Client: An arginine on a helix of the carrier domain-containing protein from Teredinibacter sits among the heavy-chain loops of this antibody Fv. How does the interface form around it?

The target is: MSEVSVEQRLKELLLKLLEGSVNSDQLAYDTPLINGGLSIDSMVQLRLLNSMEEEFDIEVDDDDVEESVFQNLTTLANYVRSKL

The starting Fv is: VH: DVQLQESGPSLVKPSQTLSLTCSVTGDSLKEKYWSWIRKFPGNRLEYMGYVEGEVVAVYNPSLKSRISITRDTSKNQYYLDLNSVTTEDTATYYCANITLNYWGQGTLVTVSA VL: DIVLTQSPATLSVTPGNSVSLSCRASQSIGSNLHWYQQKSHESPRLLIKYAKKLLSGIPSRFSGSGSGTDFTLSINSVETEDFGMYFCQQNNTVIYTFGGGTKLEIK

Predicted starting complex, target first:
């Protein structure tokens, strides 16, 4: 098993979804994803959630999905770790 | 149900290494994340760090490379090593899962000459 | 580092009365704030996650509110089993931090 952090795995998923519109060096773990920063739209958010569920073999609860979870890759990684 | 149990010395001399073991039952360490937390006299809690995967660990910067968290999945145990301890490291040490909803009972470690 | 400041440090209450415990973050953490109870000689017990979400098995007299920097844990009609320490904890960063705690004691 590759020994990369949850943050790095999420970063790779998001960069793939953005299809080259964002370079890796523009996306730090604390880069805001919504309300400024990258400002990813609801379609990218939904696709990221689906990719997360597949990548980590987790189930995301509808009640858990809120702005705080999507603030940056670190908050998203903390959420993923809570579901493992 | 998941249970965690700390073990190790209750007394460590200054400048030595504090070494603790957490034994996990009812769940596998594999593909999960496991933490160490300590509680100082006066009830201050400090998150020390966690271990993930087989080799990756993440540490509180306040511990300045004195800390090492490792694991042995074949024994279903993970470990805390804290180097160069002082009396300020006297605390109750807890192991816990990453979400901090399963905790060990805690073990008091006193650092004293 | 995100500093969590809890107040008051000690709160004396007669059973049956209601109380509110404060946790203030040094910067906005959204709703990435969790509440724990620790009774004497026990390990911490998670009560509320993400500011407002009560864990299964926790009595409904406990509730949480707030977002951003100001958070409150409320206990309606305190029972004798509720006395002990209460801590807030944030997971807005990779390394979690805890508040200094509020001791809830019998008046």
């Amino acid at each position: 098993m590759s020994e990369v952090s949850v943050e790095q795995r999420l970063k790779e998923l998001l960069l793939k979804l953005l299809e080259g519109s964002v370079n890796s060096d523009q996306l730090a773990y604390d880069t805001p994803l919504i309300n400024g920063g990258l400002s990813i739209d609801s379609m990218v958010q939904l696709r990221l959630l689906n990719s997360m569920e597949e990548e980590f073999d987790i189930e995301v609860d509808d009640d858990d999905v809120e702005e705080s979870v999507f603030q940056n890759l670190t908050t998203l990684a903390n959420y993923v770790r809570s579901k493992l | 149900d998941v249970q965690l149990q700390e073990s190790g010395p209750s007394l460590v001399k200054p400048s030595q290494t504090l070494s603790l073991t957490c034994s996990v039952t009812g769940d596998s360490l594999k593909e999960k994340y496991w933490s160490w937390i300590r509680k100082f006299p006066g009830n201050r809690l400090e998150y020390m760090g966690y271990v993930e995967g087989e080799v990756v660990a993440v540490y509180n910067p306040s511990l300045k490379s004195r800390i090492s968290i490792t694991r042995d999945t074949s024994k279903n145990q993970y470990y805390l090593d804290l180097n160069s301890v002082t009396t300020e490291d006297t605390a109750t040490y807890y192991c816990a899962n990453i979400t901090l909803n399963y905790w060990g009972q805690g073990t008091l470690v006193t650092v004293s000459a | 580092d995100i500093v969590l400041t809890q107040s008051p440090a000690t709160l004396s209450v007669t059973p049956g009365n209601s109380v509110s415990l404060s946790c203030r973050a040094s910067q906005s953490i959204g709703s990435n704030l969790h509440w724990y109870q620790q009774k004497s000689h026990e390990s911490p017990r998670l009560l509320i996650k993400y500011a407002k979400k009560l864990l299964s098995g926790i009595p409904s007299r406990f509730s949480g509110s707030g977002s951003g920097t100001d958070f409150t844990l409320s206990i309606n009609s305190v029972e004798t089993e509720d006395f002990g320490m209460y801590f807030c904890q944030q997971n807005n960063t990779v390394i979690y931090t805890f508040g200094g705690g509020t001791k809830l004691e019998i008046k």

Consultant: That is R81. Target residues have no prefix, while H: and L: mark the antibody's heavy and light chains, each numbered sequentially. All structures and binding outcomes here are computed, not measured. H:Y33, H:Y50 and H:I98 surround R81, with H:Y50 hydrogen-bonding to it. The light chain reaches D63, D64, S68 and N78.

Client: For the first trial, is H:I98K favourable or unfavourable for binding?

Consultant: Strongly unfavourable, by prediction. H:I98 in CDR-H3 rests against R81, and with lysine the complex has no reliable pose. A positive charge beside the arginine plausibly repels it. The starting design remains the parent, the best so far on which each change is made.

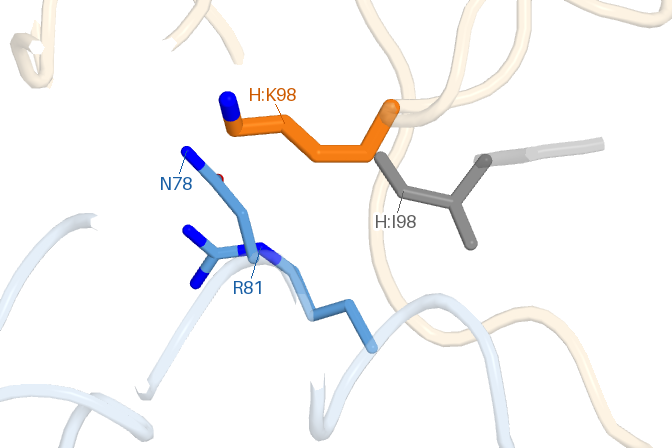
H:I98K near N78 and R81, with the old side chain gray, the new one orange and target residues blue. Each close-up shows one of several predicted models, with close polar atoms joined by dashes; the discussion ignores those that don't recur across predictions.

Client: Is H:I98T an upgrade?

Consultant: No, a large predicted downgrade. Again the antibody cannot be placed with confidence. Threonine is uncharged, so repulsion cannot explain both results. More likely, this position needs isoleucine's hydrophobic bulk against R81.

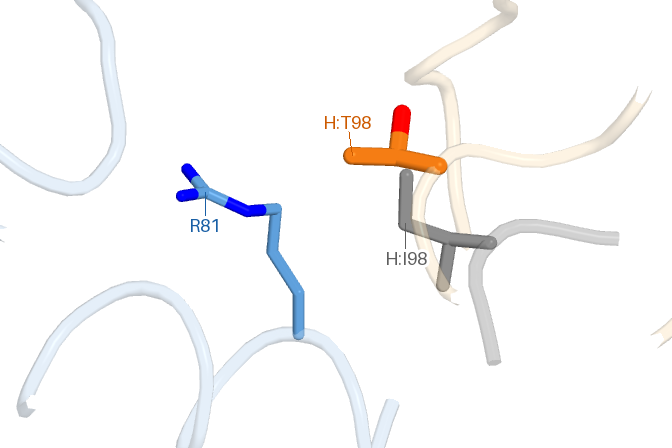
H:I98T beside R81.

Client: Is the L:G30L variant a stronger binder?

Consultant: No, it is predicted to be far weaker. L:G30 in CDR-L1 only grazes S68, and leucine leaves the binding arrangement uncertain. There may be too little room for a bulky side chain.

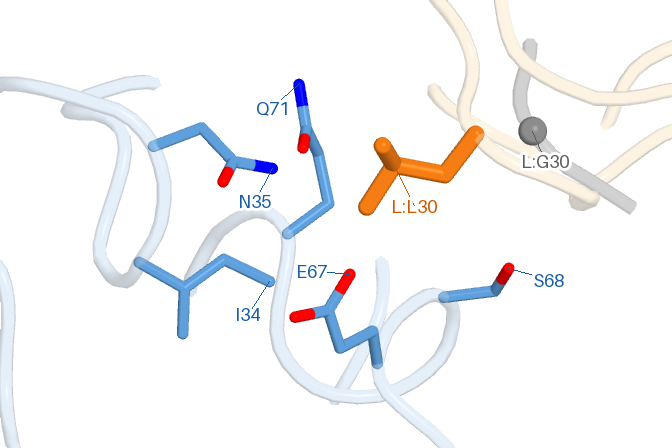
L:G30L with I34, N35, E67, S68 and Q71.

Client: What does H:Y33D do to the strength of the complex?

Consultant: It strengthens the modelled complex and is carried forward. The CDR-H1 tyrosine touches V6, R81 and L84, whereas aspartate touches only R81. H:E52 gains a salt bridge to R81 and a hydrogen bond to the V6 backbone, though it also nears the like-charged E7. Removing the ring may let H:E52 settle in. That apparently outweighs losing the packing of H:I98 against R81 and the hydrogen bonds from L:K53 to D63 and L:T93 to N78.

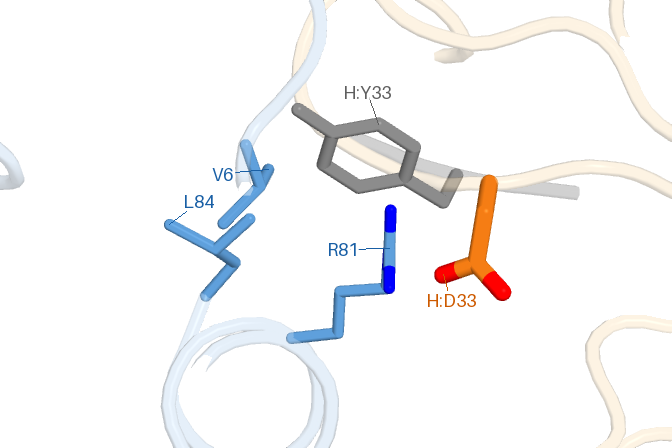
H:Y33D with V6, R81 and L84.

Client: Would H:T99Q make a stronger or a weaker candidate?

Consultant: Stronger, the prediction suggests, and it becomes the parent. Threonine in CDR-H3 lies against R81 and S82. Glutamine keeps those contacts and also packs against N78 and hydrogen-bonds to it. Its extra length probably brings the amide within reach.

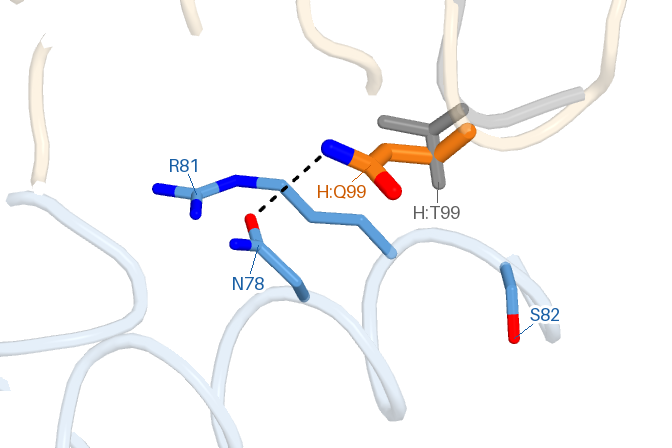
H:T99Q with N78, R81 and S82.

Client: Is H:D33Q favourable or unfavourable?

Consultant: Favourable in the prediction, so glutamine stays. Both residues lean on R81, while H:Y50 loses its hydrogen bond to R81 and H:Q99 its packing against N78. These contacts don't explain the gain, but a negative charge at this position appears unnecessary.

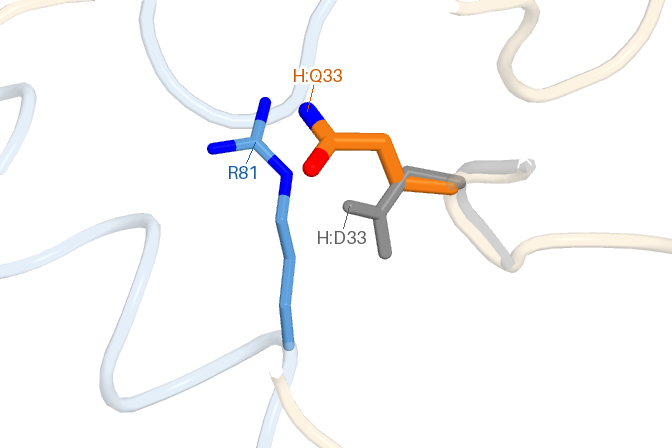
H:D33Q beside R81.

Client: Is L:G30A/L:N91T an upgrade?

Consultant: No, more of a predicted sidegrade, and neither change is kept. Alanine settles against S68 and Q71, which glycine hardly reaches. In CDR-L3, threonine retains the backbone hydrogen bond to N78 but loses asparagine's packing there. A gain and a loss may cancel, or both changes may be neutral.

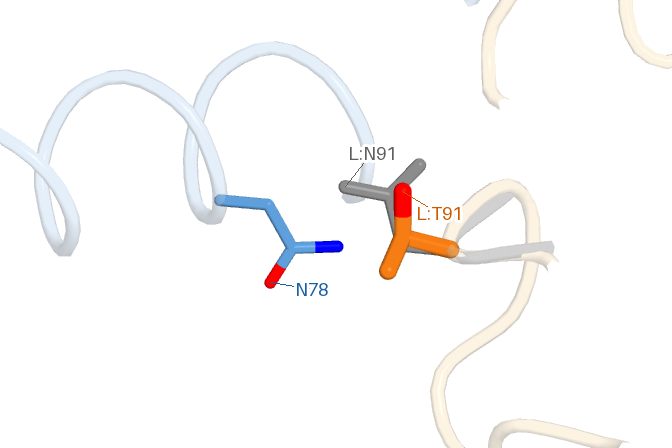
L:N91T beside N78.

Client: Is the L:G30S/L:V94M variant a stronger binder?

Consultant: Yes, it is computed to be stronger, and both changes enter the parent. Serine makes fuller contact with S68 and Q71 than glycine does. In CDR-L3, valine only skims E7, Y29 and T74, while the longer, flexible methionine fits against Y29 and T74. Elsewhere, H:K30 and H:E31 meet M1, and H:E31 hydrogen-bonds to the S2 backbone. Better filling of the interface is a reasonable explanation, but neither change can take the credit alone.

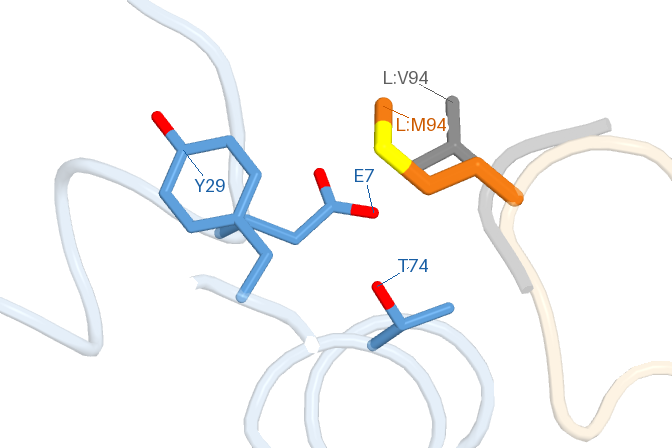
L:V94M with E7, Y29 and T74.

Client: What does L:S30R do to the strength of the complex?

Consultant: It weakens the predicted complex severely. Serine's fit against S68 and Q71 gives way to no dependable pose. As with leucine here, size is the likely problem.

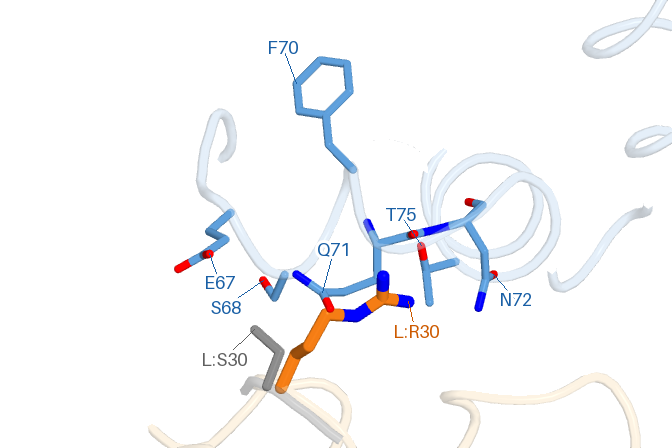
L:S30R overlaid on the parent's pose, near E67, S68, Q71 and T75.

Client: Would H:E52L make a stronger or a weaker candidate?

Consultant: Much weaker, by prediction. This CDR-H2 glutamate forms a salt bridge with R81 and hydrogen-bonds to the V6 backbone. Leucine can do neither, and the variant finds no convincing placement. Those polar bonds seem well worth the cost of sitting near E7.

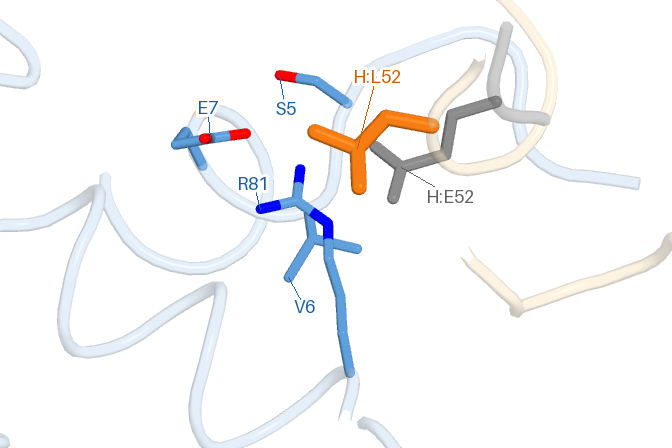
H:E52L overlaid on the parent's pose, with S5, V6, E7 and R81.

Client: Is H:Y50K favourable or unfavourable for binding?

Consultant: Unfavourable, as modelled. In the parent, this CDR-H2 tyrosine only brushes E7 and R81, and lysine holds no lasting contact. H:E52 gains packing against S5, but H:E31 loses it against M1 and S2, as does L:N92 against T75. The ring may support the neighbouring loops, or a positive charge may be unwelcome near R81.

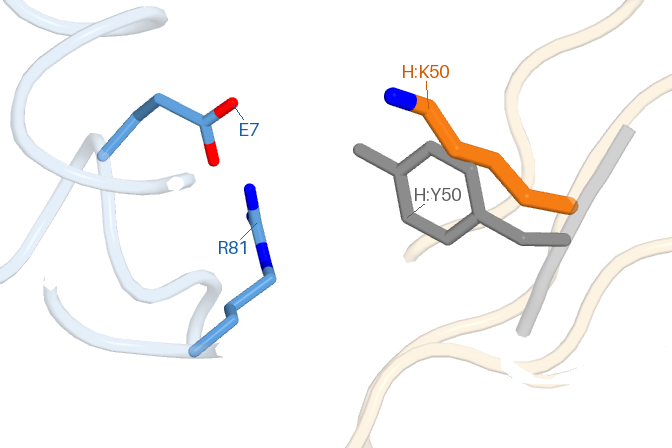
H:Y50K with E7 and R81.

Client: Is L:S30H an upgrade?

Consultant: No, a predicted downgrade. Histidine touches Q71 and adds a hydrogen bond to it, but gives up serine's packing against S68. The L:S31 backbone gains a bond to S68, yet H:E31 loses its M1 packing and S2 backbone bond, and L:N92 comes off T75. Accommodating the ring may shift the antibody, so that local hydrogen bonds cost contacts farther away.

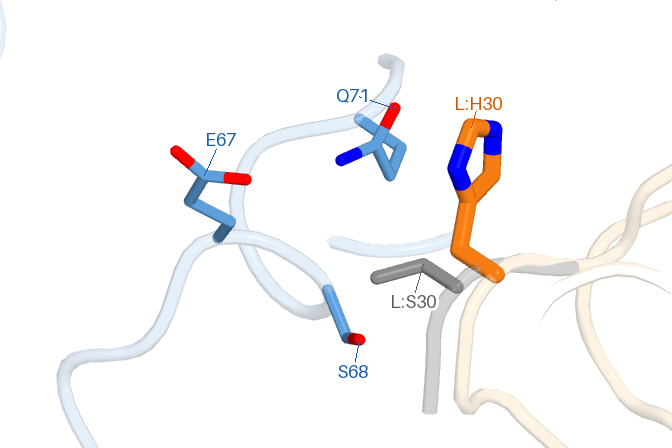
L:S30H with E67, S68 and Q71.

Client: Is the L:N32R variant a stronger binder?

Consultant: No, it is expected to bind far more weakly. L:N32 in CDR-L1 nestles against S68 and T75 and hydrogen-bonds to the S68 backbone. With arginine, no trustworthy pose emerges. It is probably too long to reproduce that close bond.

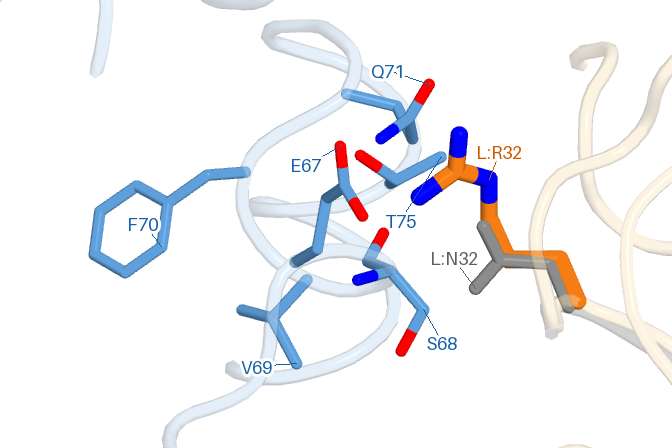
L:N32R overlaid on the parent's pose, near S68, V69, Q71 and T75.

Client: What does L:Y96K do to the strength of the complex?

Consultant: It greatly weakens it in the prediction. The CDR-L3 tyrosine lies against N78 and hydrogen-bonds to it, while the lysine variant has no well-defined placement. Either the lost contact or a new positive charge near R81 could be responsible, and this trial cannot separate them.

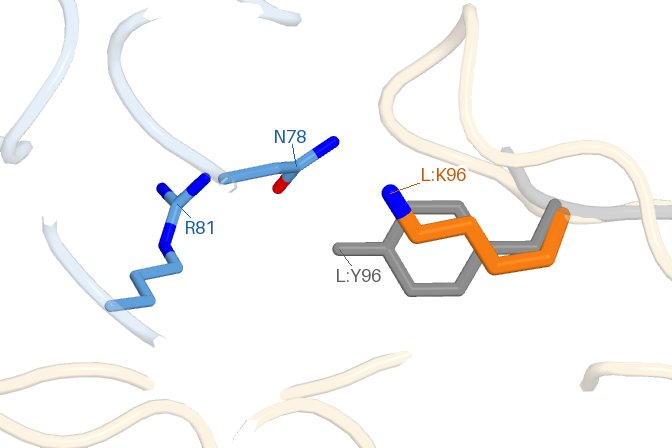
L:Y96K overlaid on the parent's pose, with N78 and R81.

Client: Would H:K30G make a stronger or a weaker candidate?

Consultant: Neither; it is modelled as equivalent, so the parent stands. The CDR-H1 lysine touches M1, and glycine makes no stable contact. The salt bridges from H:E31 to R9 and L:K53 to D64 also disappear, which suggests that these contacts contribute little.

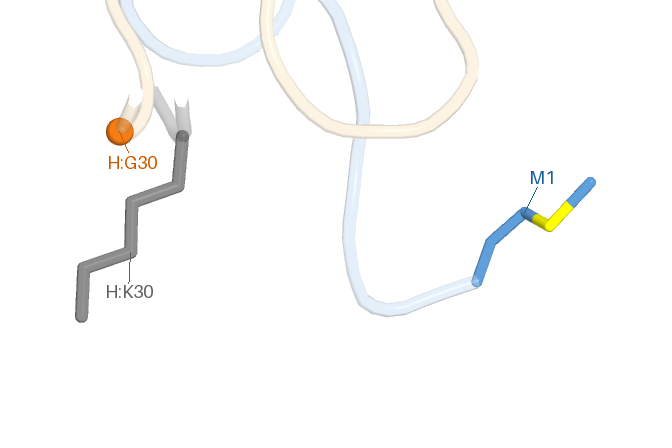
H:K30G beside M1.

Client: Is L:N32L favourable or unfavourable?

Consultant: Very unfavourable, by prediction. Leucine still packs against S68 and T75, but it cannot make asparagine's hydrogen bond to the S68 backbone. H:K30 and H:E31 also lose their M1 packing, and H:E31 its S2 backbone bond. Taken with the arginine result, this points to a need for a side chain that is both compact and polar.

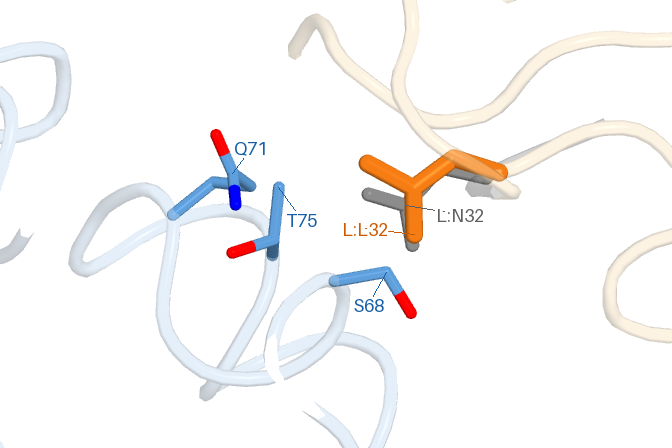
L:N32L with S68, Q71 and T75.

Client: Is L:Y96T an upgrade?

Consultant: No, a computed sidegrade, and tyrosine stays. Threonine gives up the hydrogen bond and packing with N78 and gains no steady contact, at no evident cost. The lysine result at this position therefore probably reflects what lysine brings, such as its charge near R81.

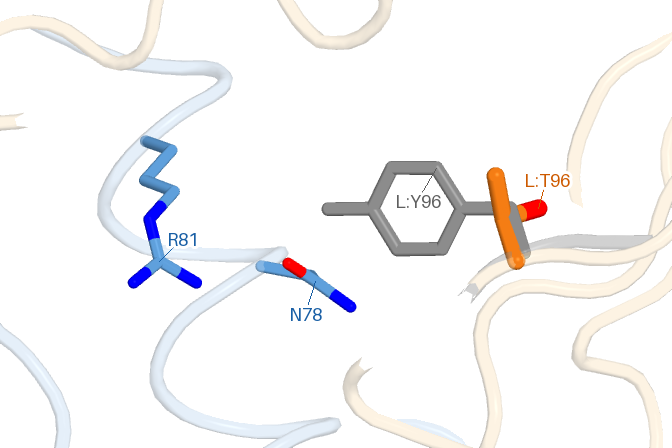
L:Y96T with N78 and R81.

Client: Which design comes out best overall?

Consultant: The one carrying H:Y33Q/H:T99Q/L:G30S/L:V94M. It is predicted to bind far better than the start, with a confidently modelled interface.

Its sequence is: VH: DVQLQESGPSLVKPSQTLSLTCSVTGDSLKEKQWSWIRKFPGNRLEYMGYVEGEVVAVYNPSLKSRISITRDTSKNQYYLDLNSVTTEDTATYYCANIQLNYWGQGTLVTVSA VL: DIVLTQSPATLSVTPGNSVSLSCRASQSISSNLHWYQQKSHESPRLLIKYAKKLLSGIPSRFSGSGSGTDFTLSINSVETEDFGMYFCQQNNTMIYTFGGGTKLEIK

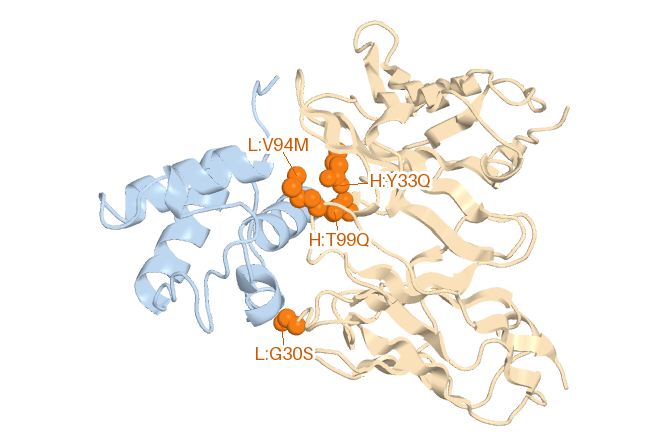
The whole final complex, with the target pale blue, the binder pale orange and side chains that differ from the start as orange spheres.

Client: What does this target want from a binder?

Consultant: Around R81, the predictions favour hydrophobic isoleucine at H:98, glutamate at H:52 for the salt bridge and backbone bond, and glutamine over aspartate or tyrosine at H:33. Glutamine at H:99 extends the interface to N78.

Near S68, they favour a compact hydrogen-bonding asparagine at L:32 and a small residue at L:30. Serine there is favoured together with methionine at L:94, which lies against Y29 and T74. The side-chain contacts of H:K30 and L:Y96 look dispensable.

The predictions argue against bulk at L:30, against trading the polar bonds of H:E52 or L:N32 for leucine, and against lysine near R81, whether at H:50, H:98 or L:96.